Exploring a nanobody interface with a bacterial DUF3969 protein

The starting design is a 112-residue nanobody that sits against a helical surface of its target, a bacterial DUF3969 family protein. All structures here are modelled, and every change in binding comes from computer scoring of those interfaces, not from measurement.

Target: MLQPASLAILQLLDSKTVPDKEVRYLIGWQALVLVELLQRRLVTVRYAEQMLFNLDVVQRLDRRRLRDCVEVVDWGMQLEDWEAHTPEHLTEALSRIGGLAQRLLAPRNRAQAKRKNKKQIRIRPRSAGRQADANR

Starting nanobody: EVQLVESGGGLVQAGGSLRLSCVASGIILSGRSMAWYRQPPGNERDWVATIASDKTFYADSVKGRFTVSRDNAKNTLYLQMNSLEPEDTATYYCWDFRNRIWGQGTLVTVSS

Predicted starting complex, target first:
């Protein structure tokens, strides 16, 4: 069954022309707005799930490899269970979502990556990734 | 396909301990929010514990006695249950919030 608001965000996430930075802004602001509305009891958890915190959204974010965005939506998908079982955990979950969403909006990493390109004489012999053969 | 298989249940005396396991296939548990629920005989499923990112949460009835954890290398979720009481008798299920699936359950019976 089509849900109009969910369809709109899915179309944006499926777009080949929307860059990952803009996706982070989209997810970050929508999550913050939903958290505020939920805290003010102006919308229901079910509404927030229909708008953002659902499997269709998280699958698309996962295909883009946007793990920070995936974490926001993953926390949001737990809200129904928190509401049903412990209201104090709902408050903590909403605060956590808000904090994660704020990190999506922080403008911090691009200029740093370019500046780190300054002739790194730091030779690193062969320890490139030695996470004890854990995973990749 | 995605499967969750619980194990480790059994009969235990009150005051005893058990560790339940939930082995996942078709998904990777690292970083994923997962939960344990239980269904006492004749009752609805009740939430027990959740592991989400770097945090864990517990129902008041089990706090201090149960511990949820995971082993990412084995793709396995655990529930360590200590100081078991007869009221803990239930079928225990693991739950994947993202795919909204349950395992088959593992029965825990705590006798006086």
């Amino acid at each position: 069954m089509l849900q109009p608001a969910s369809l709109a965000i899915l179309q944006l996430l499926d777009s080949k022309t929307v860059p990952d930075k803009e996706v982070r802004y989209l997810i970050g602001w929508q999550a913050l707005v939903l958290v505020e509305l939920l805290q003010r009891r102006l919308v229901t958890v079910r509404y927030a799930e229909q708008m953002l915190f659902n499997l269709d959204v998280v699958q698309r974010l996962d295909r883009r490899r946007l793990r920070d965005c995936v974490e926001v939506v993953d926390w949001g998908m737990q809200l129904e269970d928190w509401e049903a079982h412990t209201p104090e955990h709902l408050t903590e979950a909403l605060s956590r979502i808000g904090g994660l969403a704020q990190r999506l909006l922080a403008p911090r990493n691009r200029a740093q990556a370019k500046r780190k390109n300054k002739k790194q004489i730091r030779i690193r012999p062969r320890s490139a990734g030695r996470q004890a053969d854990a995973n990749r | 396909e995605v499967q969750l298989v619980e194990s480790g249940g059994g009969l235990v005396q009150a005051g005893g301990s058990l560790r339940l396991s939930c082995v996942a296939s078709g998904i990777i548990l690292s970083g994923r929010s997962m939960a344990w629920y239980r269904q006492p005989p004749g009752n609805e499923r009740d939430w027990v514990a959740t592991i989400a990112s770097d945090k864990t949460f517990y129902a008041d009835s089990v706090k201090g006695r149960f511990t949820v954890s995971r082993d990412n290398a084995k793709n396995t979720l655990y529930l360590q249950m200590n100081s078991l009481e007869p009221e803990d008798t239930a079928t225990y299920y693991c739950w994947d919030f993202r795919n909204r699936i349950w395992g088959q359950g593992t029965l825990v019976t705590v006798s006086s």

Residues are numbered sequentially along each chain, not by an antibody scheme. In the nanobody's CDR3 loop, Arg98 and Arg100 pair with target Asp74 and Glu80, while Phe97 rests against target Gln78 and Asp81. Ser33 in CDR1 hydrogen-bonds to target Asp74 and Gln78. CDR2 and framework Trp47 cover an aromatic patch around target Trp75 and Trp82. Each mutant is built on the best design so far, the template, and compared with it.

1. What happens on changing asparagine 99 to tyrosine in CDR3? Prediction: binding is stronger. The asparagine only grazes target Leu55, whereas the ring lies against it, probably burying more nonpolar surface. Nanobody Arg100 also gains a salt bridge to target Asp81, though Ser33 gives up a hydrogen bond to target Asp74. This mutant becomes the template.

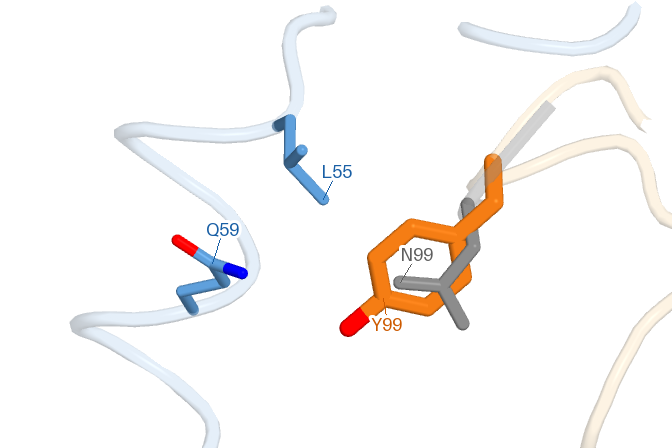
Asparagine 99 to tyrosine near target Leu55 and Gln59, with the old side chain gray, the new one orange and target residues blue. The close-ups each come from a single predicted structure, whose polar contacts are dashed; the description keeps to bonds found in a majority of the models.

2. How does arginine 100 to asparagine fare, next door? Prediction: it scores far below the template. The arginine forms salt bridges with target Glu49, Glu80 and Asp81 and hydrogen-bonds to the backbone of target Met77. The mutant has no reliable pose, plausibly because a short, neutral amide cannot serve this acidic cluster.

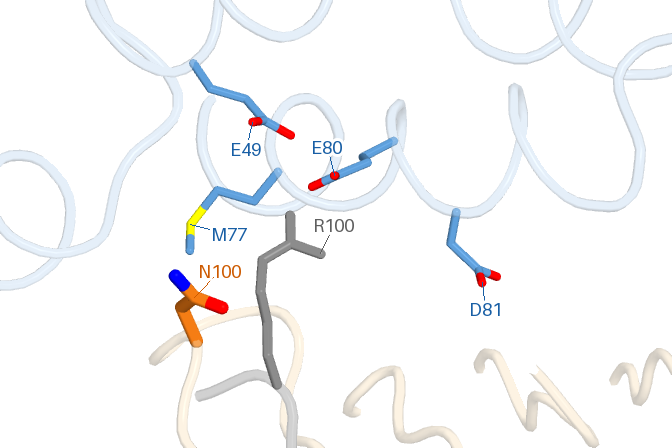
Arginine 100 to asparagine, with target Glu49, Met77, Glu80 and Asp81.

3. What about threonine 50 to leucine in CDR2? Prediction: the swap is expected to hurt. Both side chains touch target Trp82, but nanobody Ser53 loses its hydrogen bond to target Trp75, and Arg100 its bridge to target Asp81. The extra bulk may disturb the fit elsewhere.

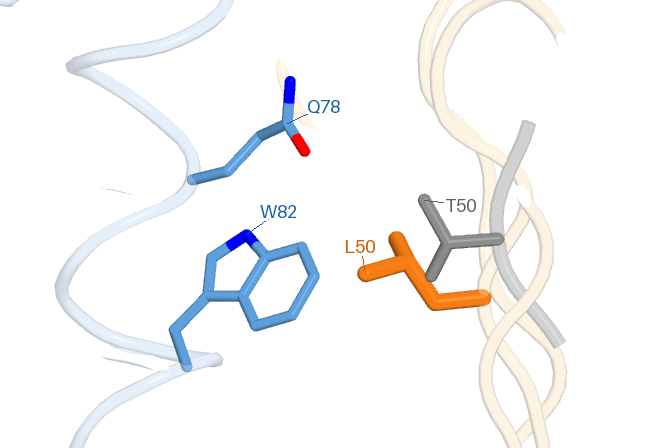
Threonine 50 to leucine beside target Gln78 and Trp82.

4. What does arginine 100 to glutamine do? Prediction: binding is much weaker. Glutamine reaches farther than asparagine, yet again no dependable pose emerges. It lacks the charge that arginine brings to target Glu49, Glu80 and Asp81, which is probably what matters.

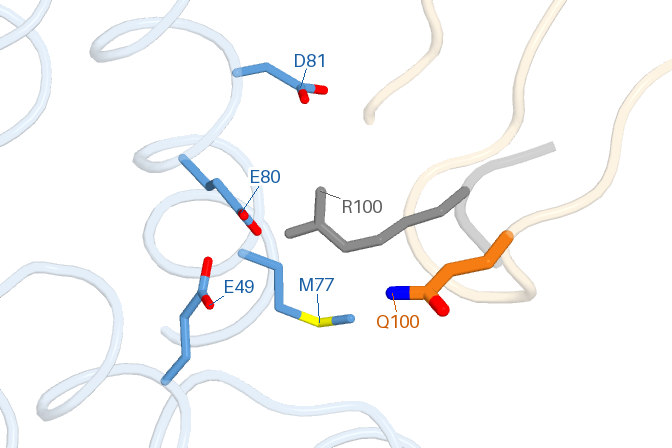
Arginine 100 to glutamine, with target Glu49, Met77, Glu80 and Asp81.

5. And threonine 50 to methionine? Prediction: this mutant scores below the template. Contact with target Trp82 survives, but nanobody Arg98 leaves target Met77 and Arg100 loses its bridge to target Asp81. Flexible or branched, a larger side chain seems to fit less well here.

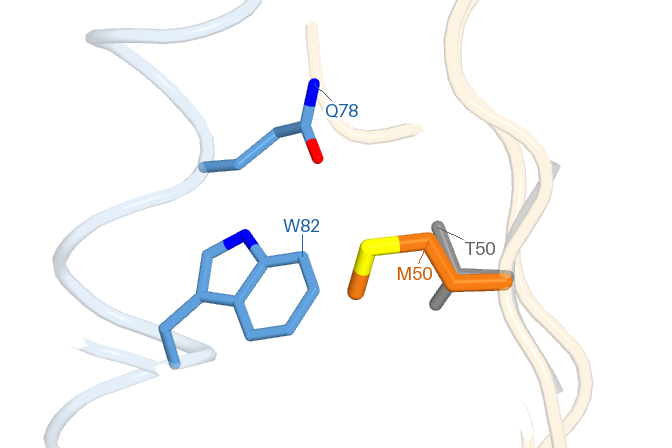
Threonine 50 to methionine beside target Gln78 and Trp82.

6. What comes of pairing serine 30 to tyrosine, in CDR1, with arginine 100 to phenylalanine? Prediction: the pair is very damaging. Ser30 has no stable target contact to lose, while phenylalanine cannot make Arg100's salt bridges. The mutant's placement is uncertain. Losing the charge is the likely cause, though the tyrosine is not tested alone.

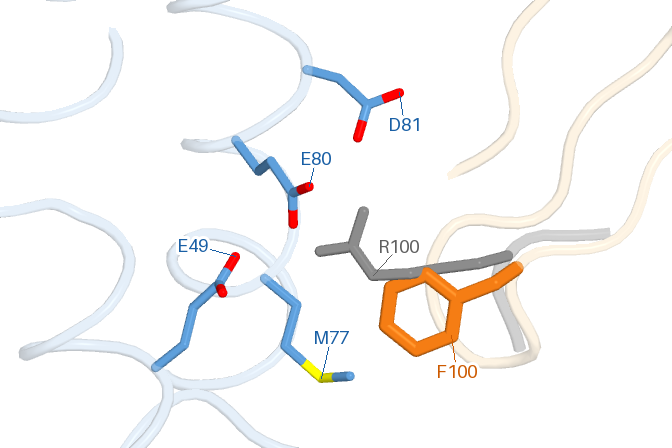
Arginine 100 to phenylalanine, superimposed near target Glu49, Met77, Glu80 and Asp81.

7. How does CDR3 respond to changing arginine 98 to tyrosine? Prediction: binding is far weaker. In this template the arginine lies along target Leu55, Val58 and Met77 and pairs with target Asp62 and Asp74. Tyrosine offers nonpolar surface but no positive charge, which may be why the model finds no trustworthy pose.

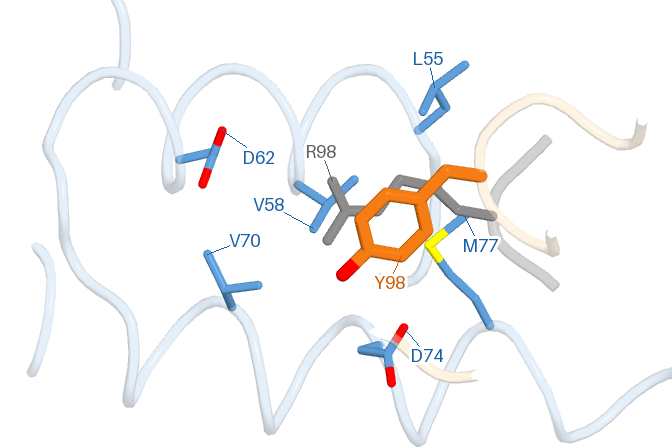
Arginine 98 to tyrosine among target Leu55, Val58, Asp62, Asp74 and Met77.

8. What about serine 30 to lysine together with arginine 98 to lysine? Prediction: the mutant scores far below the template. It too lacks a reliable pose, despite keeping the charge at 98. Arginine's longer reach and broad tip may suit target Asp62 and Asp74 better, but the swap at the previously unengaged position 30 could also contribute.

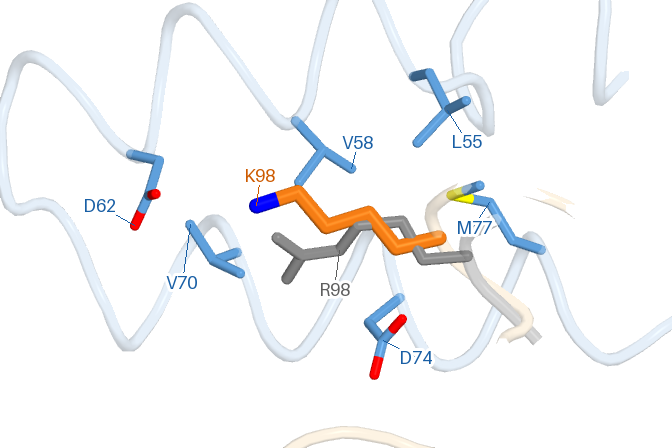
Arginine 98 to lysine among target Leu55, Val58, Asp62, Asp74 and Met77.

9. What follows from serine 30 to aspartate plus lysine 55 to glutamate, in CDR2? Prediction: the pair is advantageous. Lys55 sits against the like-charged target Arg96, and glutamate turns that encounter into a salt bridge. Position 30 makes no lasting contact either way. The charge reversal is an appealing explanation, although neither swap is isolated. Both enter the template.

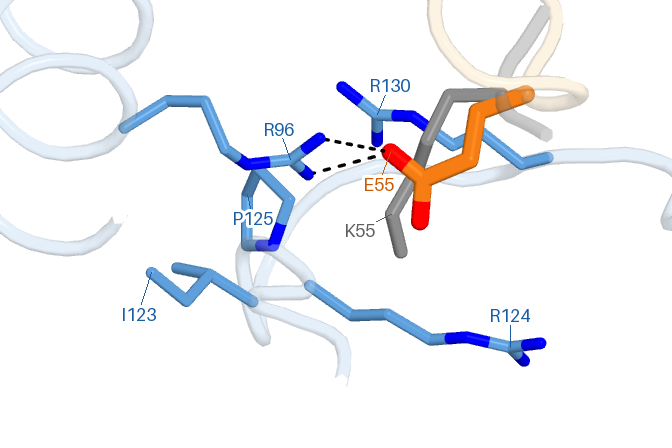
Lysine 55 to glutamate, superimposed near target Arg96, Arg124 and Arg130.

10. How does phenylalanine 97 to methionine fare in CDR3? Prediction: it is expected to hurt badly. The ring spans target Gln78 and Asp81, while methionine keeps only the Gln78 contact. A broad, rigid side chain apparently fills this spot better than a flexible one.

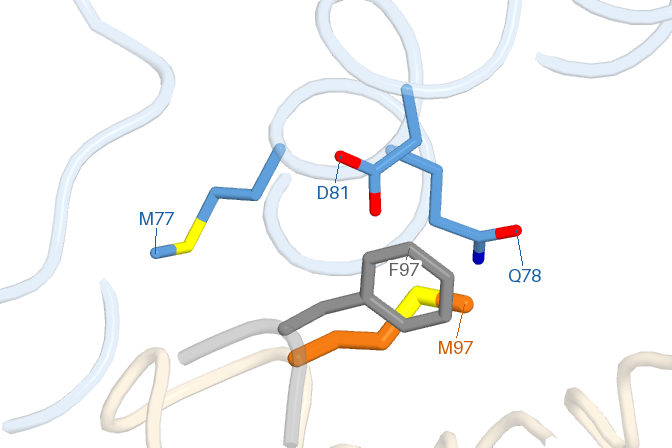
Phenylalanine 97 to methionine, with target Met77, Gln78 and Asp81.

11. What does phenylalanine 57 to tyrosine do in CDR2? Prediction: the swap is tolerated, with about the same binding. The ring stays against target Trp75 and Trp82 and now meets target His89, while the hydroxyl hydrogen-bonds to target Glu92. Nanobody Trp47 loses its own His89 contact, perhaps offsetting the gain. The template keeps phenylalanine.

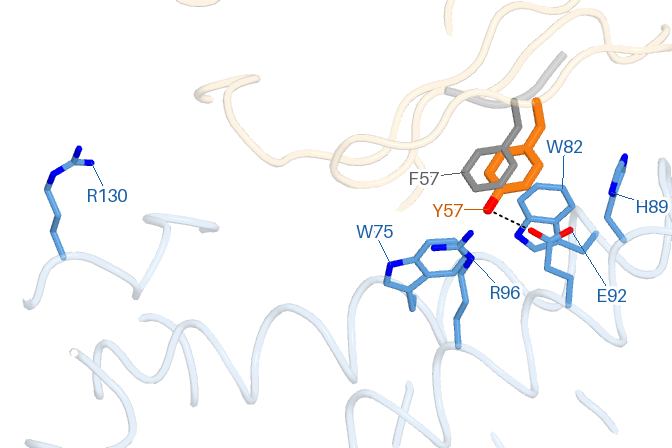
Phenylalanine 57 to tyrosine near target Trp75, Trp82, His89 and Glu92.

12. What if we change tyrosine 99 back to asparagine? Prediction: binding is weaker. Here the tyrosine both covers target Leu55 and hydrogen-bonds to target Gln59, while asparagine merely brushes Leu55. Nanobody Arg100 also loses its bond to the target Met77 backbone. This agrees with the first mutant, and tyrosine stays.

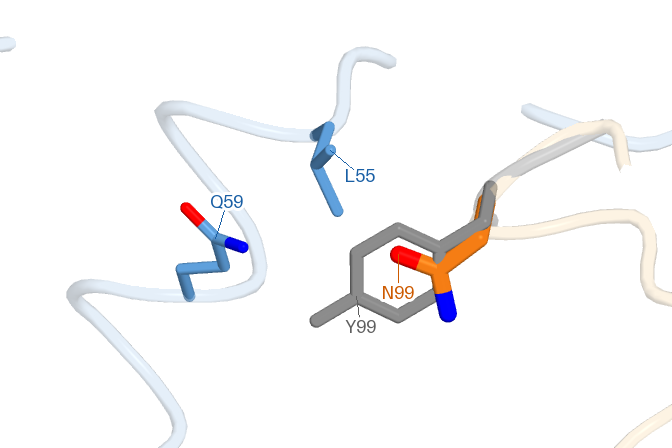
Tyrosine 99 to asparagine near target Leu55 and Gln59.

13. What about aspartate 54 to methionine in CDR2? Prediction: it scores below the template. Asp54 pairs with target Arg96 in the starting design, but by now has no consistent target contact, and methionine makes none either. The contacts do not explain this loss.

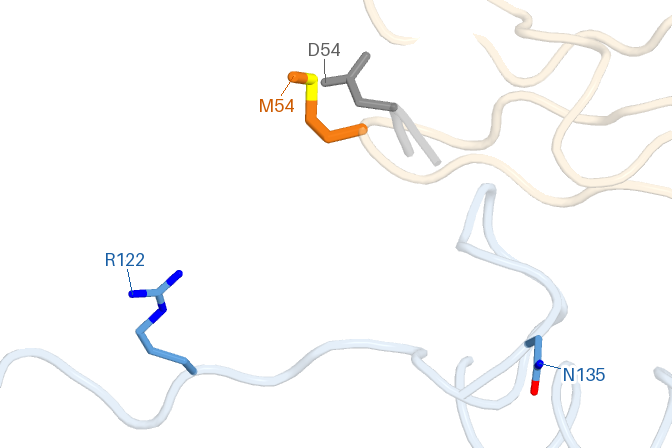
Aspartate 54 to methionine, with target Arg122 and Asn135.

14. How does serine 33 to threonine fare in CDR1? Prediction: binding is much weaker. Threonine keeps serine's hydrogen bond and close contact with target Gln78, but the nanobody shifts. Its framework Tyr37 loses a hydrogen bond to target Asp81, and its Arg98 leaves target Met77. There seems to be little room for even an added methyl group.

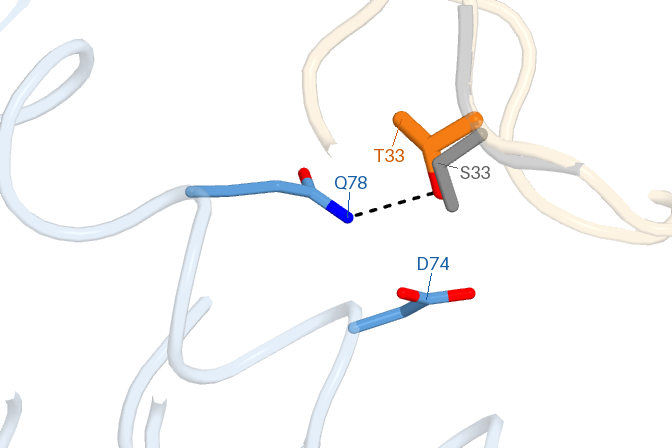
Serine 33 to threonine beside target Asp74 and Gln78.

15. What comes of combining aspartate 54 to glutamate with arginine 98 to tyrosine? Prediction: the combination is expected to hurt. Position 54 remains unengaged. This time Tyr98 finds a place in a shifted pose, touching target Val58 and Met77 and hydrogen-bonding to target Asp74, as nanobody Ser33 now does too. These bonds may not repay the lost salt bridges to target Asp62 and Asp74, though the glutamate's share is unknown.

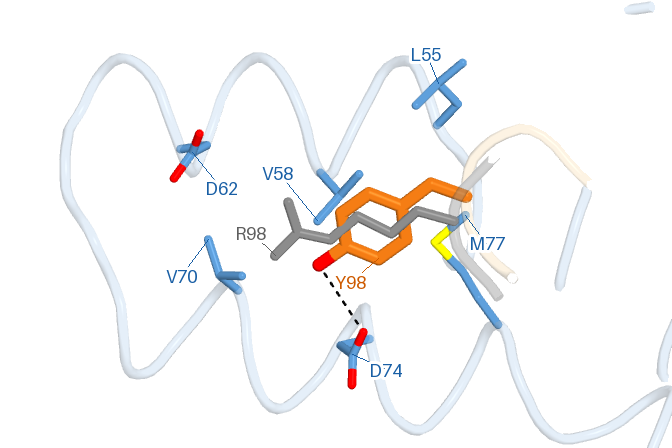
Arginine 98 to tyrosine among target Val58, Asp62, Asp74 and Met77.

16. What does arginine 32 to tyrosine do in CDR1? Prediction: binding is far stronger. The arginine has no settled contact, whereas tyrosine rests against target Val70 and hydrogen-bonds to target Asp62, suiting a spot that is part nonpolar, part acidic. The pose shifts, and nanobody Ser33 gains backbone and side-chain hydrogen bonds to target Asp74. Arg98 gives up target Val58 and both salt bridges, so CDR1 appears to take over its role at those acids. This becomes the template.

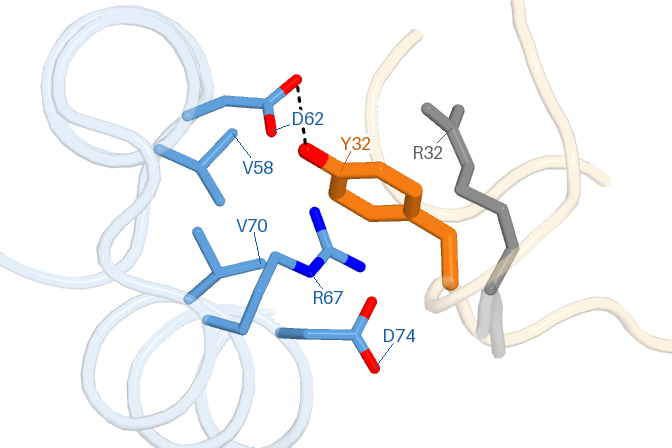
Arginine 32 to tyrosine near target Val58, Asp62, Arg67, Val70 and Asp74.

17. What about tyrosine 32 to histidine with phenylalanine 97 to lysine? Prediction: the pair is severely damaging. Histidine loses target Asp62 and Val70 and only skims target Asp74. Lys97 gains salt bridges to target Glu80 and Asp81, and Arg98 regains one to target Asp74. But the pose moves, taking nanobody Trp47 and Thr50 off target Trp82 and bringing Glu55 near the like-charged target Glu92. The new bridges do not appear to compensate, and neither swap can be blamed alone.

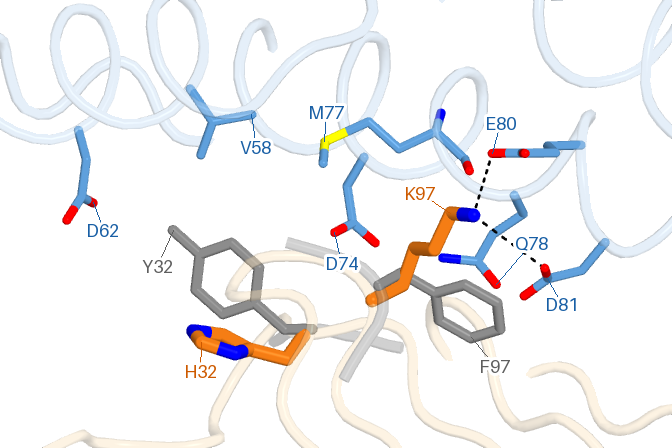
Tyrosine 32 to histidine and phenylalanine 97 to lysine, with target Asp62, Asp74, Glu80 and Asp81.

18. And serine 33 to histidine? Prediction: it scores far below the template. Histidine keeps the hydrogen bonds to target Asp74 and adds contact with target Trp75, but loses serine's bond to target Gln78. The nanobody shifts, parting its Trp47 from target His89 and breaking Ser53's bond to target Trp75. As with threonine, crowding is the likely reason.

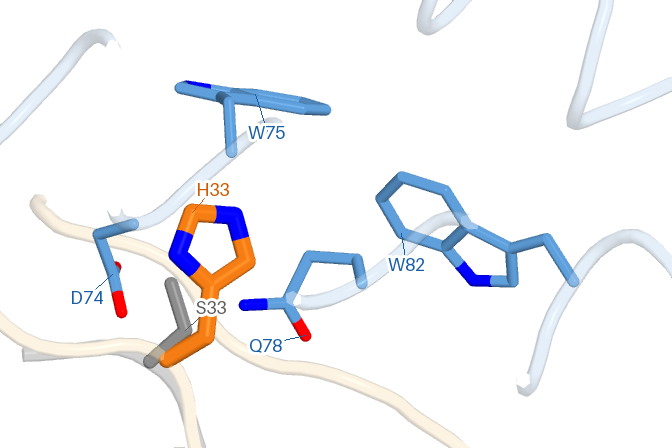
Serine 33 to histidine, superimposed near target Asp74, Trp75, Gln78 and Trp82.

The best design overall is mutant 16, which carries serine 30 to aspartate, arginine 32 to tyrosine, lysine 55 to glutamate and asparagine 99 to tyrosine. Its interface is modelled with confidence, and its predicted binding is far stronger than the starting design's.

Final nanobody: EVQLVESGGGLVQAGGSLRLSCVASGIILDGYSMAWYRQPPGNERDWVATIASDETFYADSVKGRFTVSRDNAKNTLYLQMNSLEPEDTATYYCWDFRYRIWGQGTLVTVSS

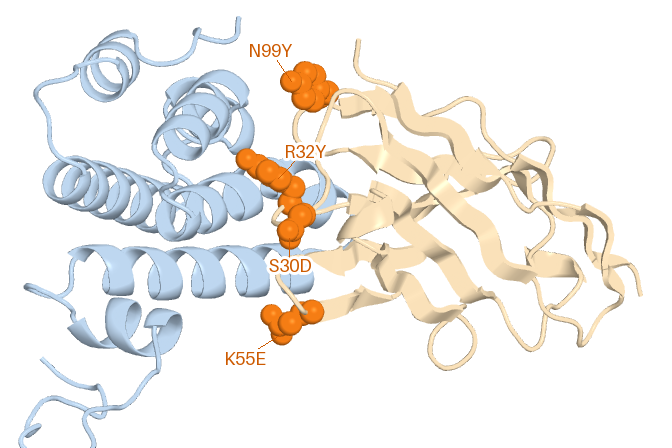
The final complex, with the target pale blue, the nanobody pale orange and side chains that differ from the start as orange spheres.

What does this target want from a binder? The predictions favor tyrosines where nonpolar and polar groups sit together: nanobody position 32 at target Val70 and Asp62, and 99 at target Leu55 and Gln59. They favor arginine at 100 for target Glu80 and Asp81, and phenylalanine beside the same helix at 97. Glutamate at 55 complements target Arg96, though it is tested only in a pair. Arg98 and Asp54 are worth keeping, since every replacement scores lower, but none is tried in the final pose.

Around target Trp75 and Trp82, the models keep nanobody Trp47 and accept either phenylalanine or tyrosine at 57, while framework Tyr37 and Trp95 hydrogen-bond to target Asp81. The predictions argue against enlarging Ser33 or Thr50, removing the charge at 100, or giving up the rings at 32, 97 and 99. Extra contacts at one position are not expected to help if the rest of the nanobody loses its fit.